User: The target is a tape measure chaperone, and the binder is a nanobody. Where do they meet?

Target sequence: MESVQFELLNGNKYTMKEPNAMQRMVIAGLAGKHQLLGDVPASDVDNFFKSARKQAEGKKLTDKENSSMFNFAMLLNNKILMMMGEDAEAMFNLMAGMSDLPKGEMKELCGSDFDIVFNAFKRVGGISAFMKSVTNLSM

Starting nanobody: QLQLVESGGGLVQAGGSLRLSCTASGSTYRMGWFRQGPGKEREFVAYINGSGTSTYYADSVKGRFTISRDNAKNTLYLQMNSLKSEDTAVYYCAARLDGGNPFVLVWGKGTRVTVSS

Structure prediction before any mutation:
Amino acid sequence: MESVQFELLNGNKYTMKEPNAMQRMVIAGLAGKHQLLGDVPASDVDNFFKSARKQAEGKKLTDKENSSMFNFAMLLNNKILMMMGEDAEAMFNLMAGMSDLPKGEMKELCGSDFDIVFNAFKRVGGISAFMKSVTNLSM
Amino acid sequence: QLQLVESGGGLVQAGGSLRLSCTASGSTYRMGWFRQGPGKEREFVAYINGSGTSTYYADSVKGRFTISRDNAKNTLYLQMNSLKSEDTAVYYCAARLDGGNPFVLVWGKGTRVTVSS
């Protein structure tokens, strides 16, 4: 998805775009710096991608496979949120550079508005780009 | 923008029951419950498909917890029976935001469950 619109609680609307080449390099640097999946077993990552491929081929997943993909997605989202707590300036600069929400306003977001912006970041493939930077997947 | 709001948490004695609710601001697809105990990582509790006909549970809650949904009300439920001190956690409702991208997941702010001995 090349861009998504989001609306803050005050009613103002903004657009976030998928990361460009320089932003993808920033993502790769952050993923490496924080060893994003360093403590996750390789088998869990492999099982996730096997299920994702099976789904992309139009095949039905079992309830266990669906729950495992759901659990892995939550794990990755949580690790990225932890990384934001450890490296907030870099993450806010990344998201601000991907959107037309001014950087100063981005850094002053309330909790609920931050959730809206983070969901936009996820929808434009921000988390997918982190995943690609830490795996051997072809771009 | 999809928003999820959990409710129904509280203080309960061991052996007791609670029913958690999660109201979505719009239609949802696959949903589930996660929890985070004190000093622990967030962990999977239960999964339910879009129609509510298929479920999957973590081993630690099988036979005690029941996930269900009412799609007319955009509401997900977790019936928790035979509660143990180990079930003390903040419980989060989660939903897939996008059927095509598995990483597009939203969750609520959570509701606190405390199980006293």

Expert: The site is mostly helical. It combines hydrophobic target residues, including F48, F70, M74 and I127, with polar ones such as D63, N66 and K122. Numbering runs sequentially along each chain, not by an antibody scheme. All structures and mutation effects here are inferred from computation, not measured.

User: Call the best design so far the template. What do P102→L and V104→T together do to its affinity?

Expert: They lower predicted affinity sharply. In the binder's CDR3 loop, P102 rests on target F48 and M69, and V104 on target K122 and R123. The mutant has no reliable pose. Losing proline's rigidity or adding threonine's polarity could be responsible.

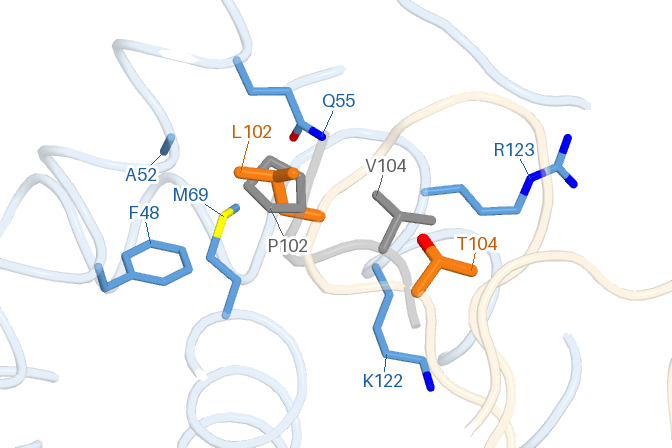
P102→L and V104→T, with old side chains gray, new ones orange, and target residues, including F48, M69, K122 and R123, blue. Dashes in these pictures mark polar contacts in a single prediction; the text goes by what most predictions agree on, which may be fewer bonds.

User: Is a mutant with Y56→Q and V106→H expected to keep, gain or lose binding?

Expert: It is likely to lose a great deal. Binder Y56, at the edge of CDR2, lies against target D63, K64 and S67, while V106 in CDR3 only grazes target N119 and K122. Losing the broad ring may matter, but the mutant's placement is uncertain and the two effects cannot be separated.

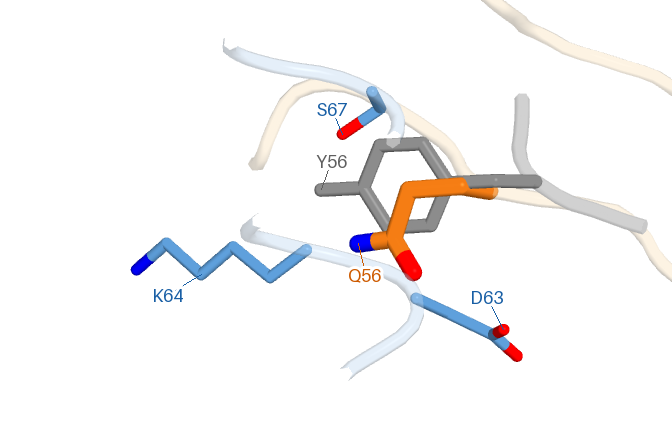
Y56→Q with target D63, K64 and S67.

User: Describe the change in predicted affinity from P102→L with F103→W.

Expert: It falls steeply. Binder F103 sits in a largely hydrophobic pocket of target F48, F72, A73, L76, I127, S128 and M131, and its backbone hydrogen-bonds to target N77. No dependable complex emerges for the mutant. Tryptophan may be too large, although P102→L also appears in the earlier weak pair.

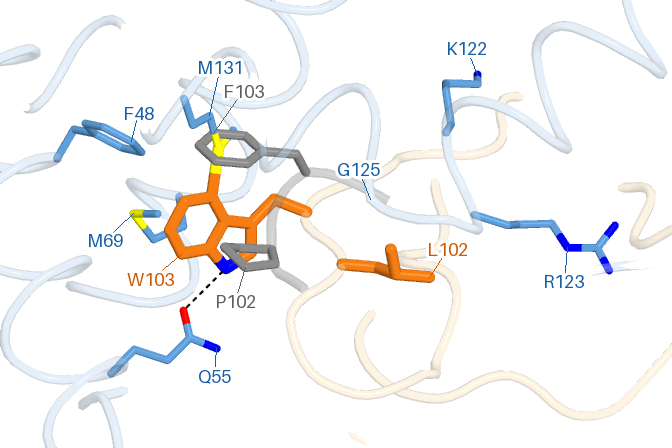
P102→L and F103→W with target residues including F48, M69 and M131.

User: Briefly: Y56→E plus L97→Q, and binding?

Expert: Predicted binding is badly impaired, with no clear pose. Glutamate replaces the ring lying on target D63, K64 and S67, and glutamine replaces a CDR3 leucine touching target R123. Repulsion from D63 is plausible, but either mutation could carry the cost.

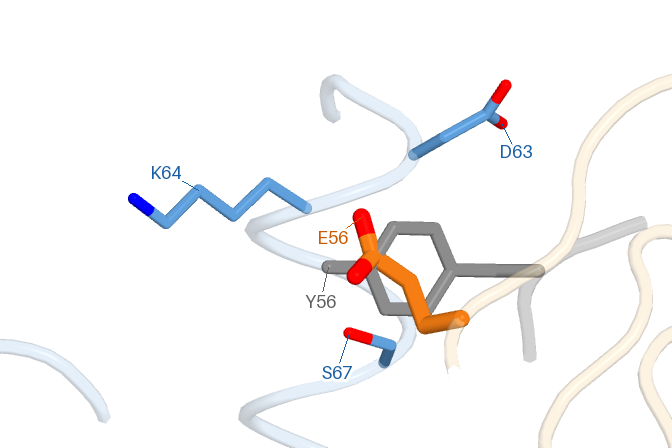
Y56→E with target D63, K64 and S67.

User: I need a binder at least as good as the template. Does R30→Y clear that bar?

Expert: Yes, it is predicted to surpass it, and becomes the template. In CDR1, tyrosine touches and hydrogen-bonds to target N66, just as arginine does. Elsewhere, binder R96 gains a hydrogen bond to target Q55 and binder L105 reaches target N77, while binder Q1 loses its bond to the target's E7 backbone. The unchanged local contacts do not explain the gain, though shedding arginine's charge may help.

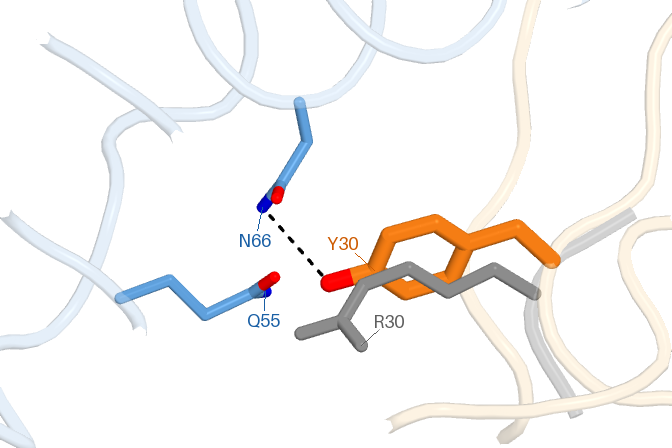
R30→Y with target Q55 and N66.

User: Statement: Y47→R would impair recognition of the target. True?

Expert: True, predicted recognition suffers severely. Binder Y47, at the start of CDR2, lies against target D63, N66 and S67, and the mutant cannot be placed with confidence. Arginine might seem a natural partner for D63, but this surface appears to prefer a flat, neutral ring.

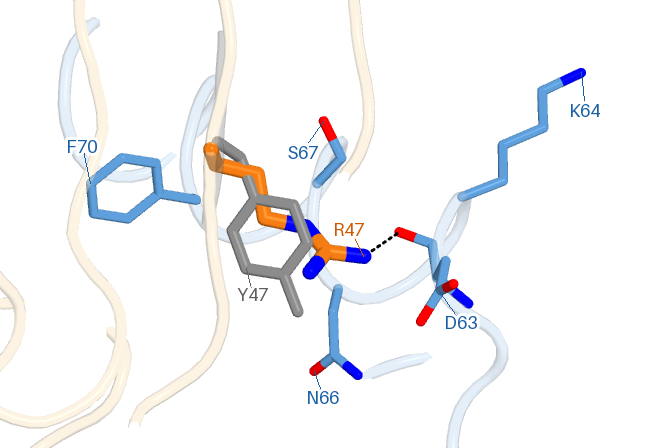
Y47→R with target residues including D63, N66 and S67.

User: What do Y30→G and L105→F do to affinity?

Expert: They lower predicted affinity greatly. Glycine gives up the contact with target N66. In CDR3, phenylalanine keeps leucine's packing against target F70, A73, M74 and N77 but loses the backbone hydrogen bond to target K122. Binder Y47 gains target F70, yet binder F103 loses its bond to target N77, and binder W107 leaves target N77 and L81. The larger ring may displace the loop, though glycine could contribute too.

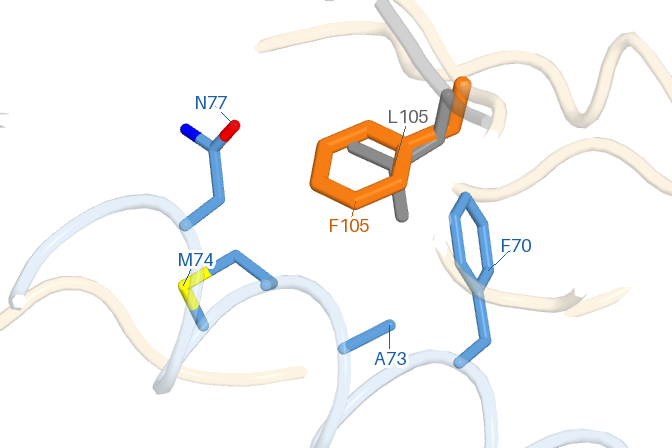
L105→F with target F70, A73, M74 and N77.

User: Should I expect S54→Y to keep, gain or lose binding?

Expert: Expect a large loss. In this template, S54 of CDR2 only brushes target D63, whereas tyrosine presses against target D63 and K64. Binder N49 and Y47 gain contacts too, but binder F34, F44 and Y56 lose theirs with target N71, S67 and D63, respectively. The added bulk seems to shift the neighbouring packing.

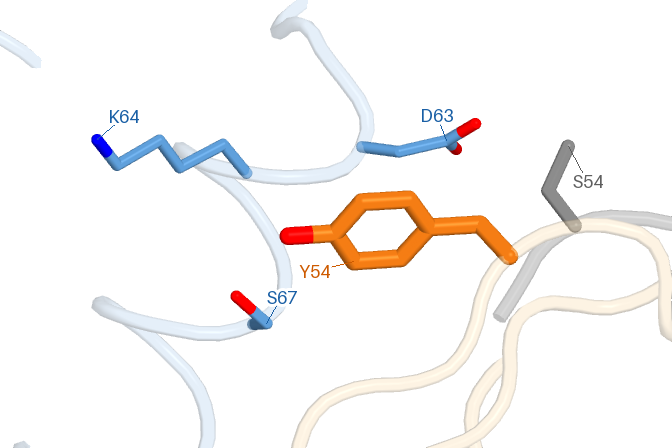
S54→Y with target D63, K64 and S67.

User: How does predicted affinity change with R96→W?

Expert: It drops sharply. Binder R96, early in CDR3, hydrogen-bonds to target Q55 and leans on target F70. With tryptophan there is no trustworthy pose, so perhaps a rigid, neutral ring cannot replace a flexible, charged chain here.

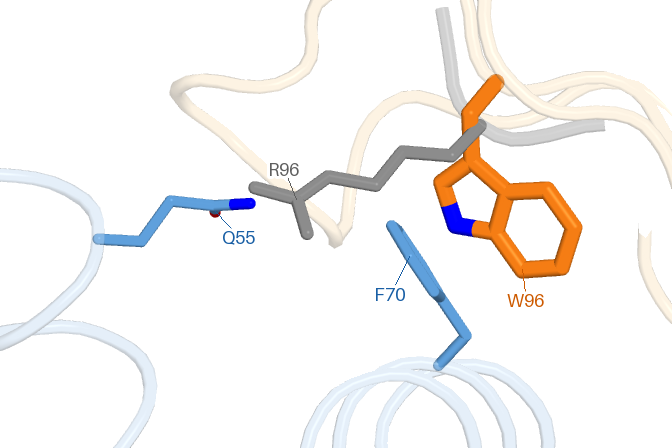
R96→W with target Q55 and F70.

User: In short: F103→V and binding?

Expert: It impairs predicted binding. Valine retains target F48, L76, I127 and S128 and the backbone bond to N77, but no longer reaches F72, A73 or M131. It probably underfills the pocket, and new contacts from binder Q1, L97 and V106 do not make up the difference.

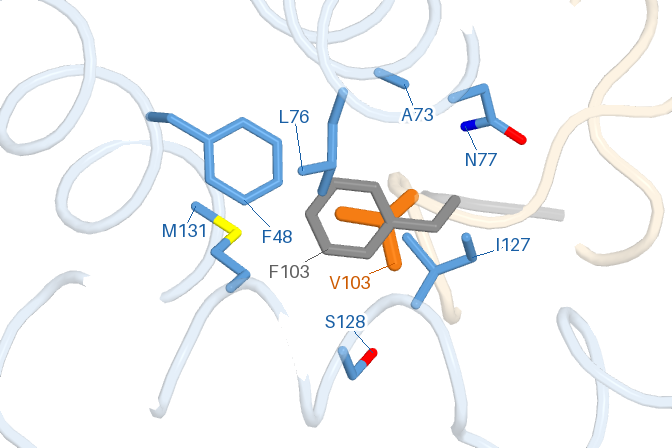
F103→V with target residues including F48, L76, I127 and M131.

User: Does a mutant with M31→L and G99→S at least match the template?

Expert: No, it is predicted to fall far short, with no settled pose. Binder M31, at the end of CDR1, only skims target F70, as G99 in CDR3 does target Q55. Such faint contacts do not explain the loss; altered core packing or loop shape might.

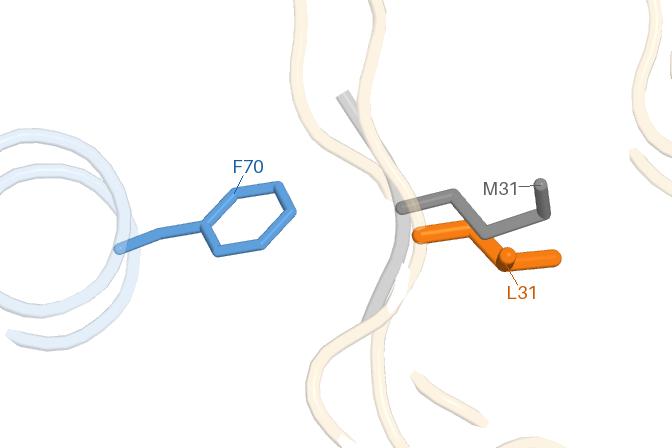
M31→L with target F70.

User: P102→Q with V106→S would impair recognition. True?

Expert: True, modelled recognition is much poorer and the pose is uncertain. Polar side chains replace the proline lying on target F48 and M69 and the valine grazing target N119. Every mutant lacking binder P102 fares badly, which suggests it matters, but each carries a second mutation.

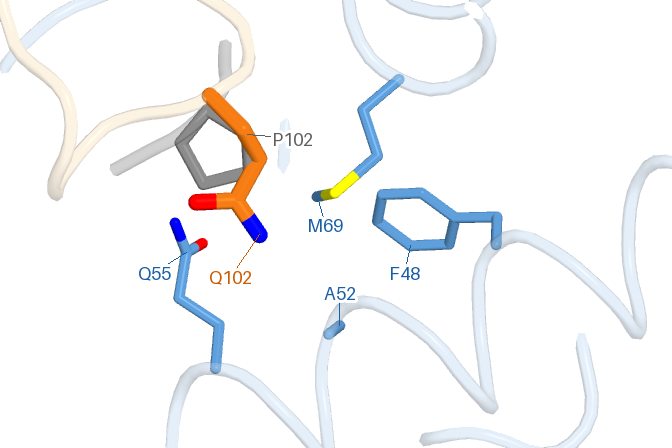
P102→Q with target F48, A52, Q55 and M69.

User: What does R96→H do to affinity?

Expert: It lowers predicted affinity drastically. Arginine reaches target Q55 and F70, while the histidine mutant has no convincing placement. Histidine is shorter and mostly neutral, so it may, like tryptophan, lack the required shape or charge.

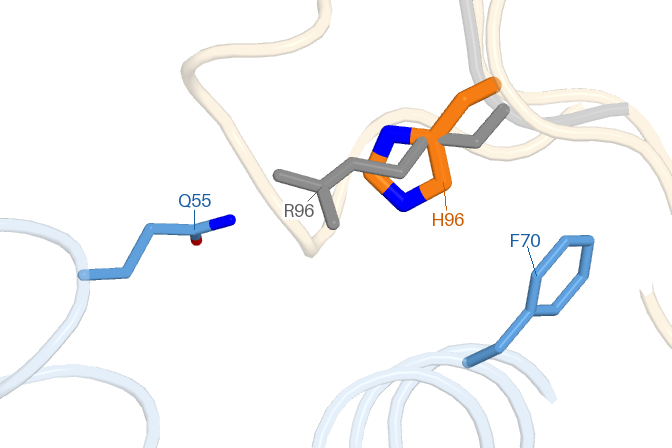
R96→H with target Q55 and F70.

User: Is Y30→F with F103→L likely to keep, gain or lose binding?

Expert: It is predicted to gain, and both mutations enter the template. Binder F30 still touches target N66, without the hydrogen bond. Binder L103 keeps the pocket contacts except target S128, including those valine misses. Binder Q1 and N101 regain hydrogen bonds to target E7 and S128, while binder R96 and L105 lose packing against target F70 and N77. Neither mutation can be credited alone.

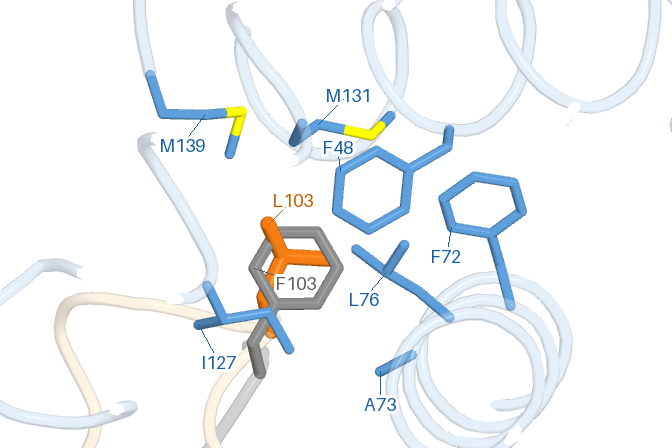
F103→L with target residues including F48, F72, L76 and M131.

User: Describe the change in predicted affinity from F30→S with L103→F.

Expert: It rises, making this mutant the template. Binder S30 leaves target N66 and just grazes F70. The restored binder F103 touches target S128 but not F72. Binder N101 gains a hydrogen bond to the target's K122 backbone, while binder Q1 and R96 lose theirs to target E7 and Q55. The earlier Y30 template also has F103, so serine outperforms tyrosine in the same background, for reasons its sparse contacts do not reveal.

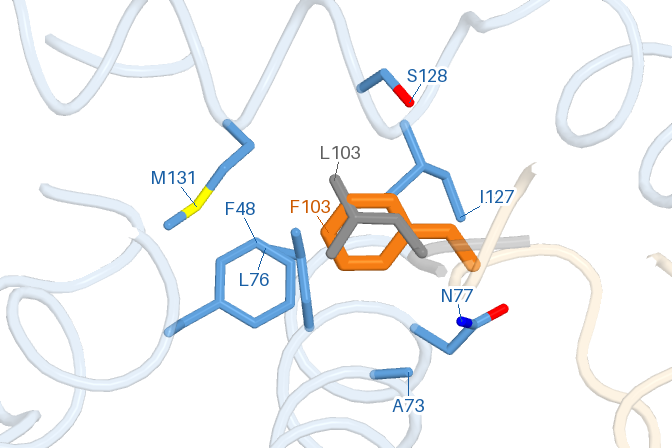
L103→F with target residues including F48, L76, S128 and M131.

User: Briefly: R96→M and binding?

Expert: Computed binding is much weaker. Methionine packs against target F70, which arginine scarcely touches in this template, so the contacts do not explain it. With the bond to target Q55 already absent, arginine may matter more for its charge or for shaping CDR3.

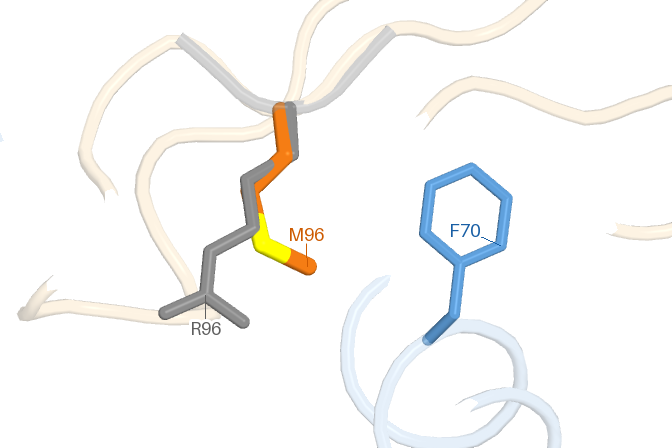
R96→M with target F70.

User: Is S54→G at least as good as the template?

Expert: Yes, it is predicted to roughly match it, and the template keeps S54. Serine here hydrogen-bonds to target D63, which glycine hardly touches. Taken with the tyrosine mutant, this suggests that small size matters more than the bond.

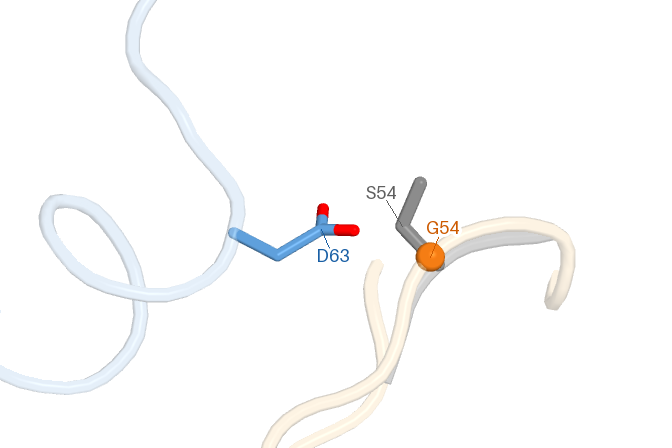
S54→G with target D63.

User: Which design is best overall?

Expert: The template with S30 and F103. Its only net mutation is R30→S, and its predicted binding is far better than the starting nanobody's, with a confidently modelled interface.

Final sequence: QLQLVESGGGLVQAGGSLRLSCTASGSTYSMGWFRQGPGKEREFVAYINGSGTSTYYADSVKGRFTISRDNAKNTLYLQMNSLKSEDTAVYYCAARLDGGNPFVLVWGKGTRVTVSS

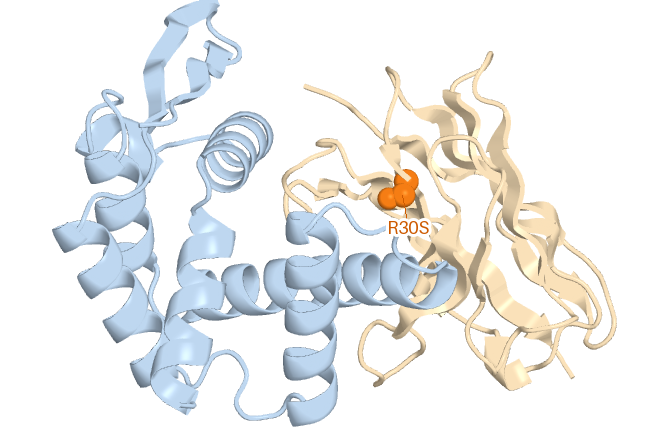
The whole final complex, with the target pale blue, the binder pale orange and the R30→S side chain as orange spheres.

User: What does this target want from a binder?

Expert: The predictions favor a hydrophobic CDR3 stretch against the target's helices. Binder position 103 fills the pocket around target F48, L76, I127 and M131, where phenylalanine or leucine serves and valine seems too short. Beside it, binder P102 covers target F48 and M69, binder V104 meets target K122 and R123, and binder L105 and W107 join F34 on the patch around target F70 and M74. Binder Y47 and Y56 lay aromatic rings along the polar stretch from target D63 to S67.

Elsewhere on the binder, the predictions favor serine at 30, a small residue at 54 and arginine at 96. They disfavor arginine at 30 or 47 and bulk at 54. Replacing Y56 or P102, or enlarging residue 103 or 105, also looks risky, though that evidence comes only from paired mutations.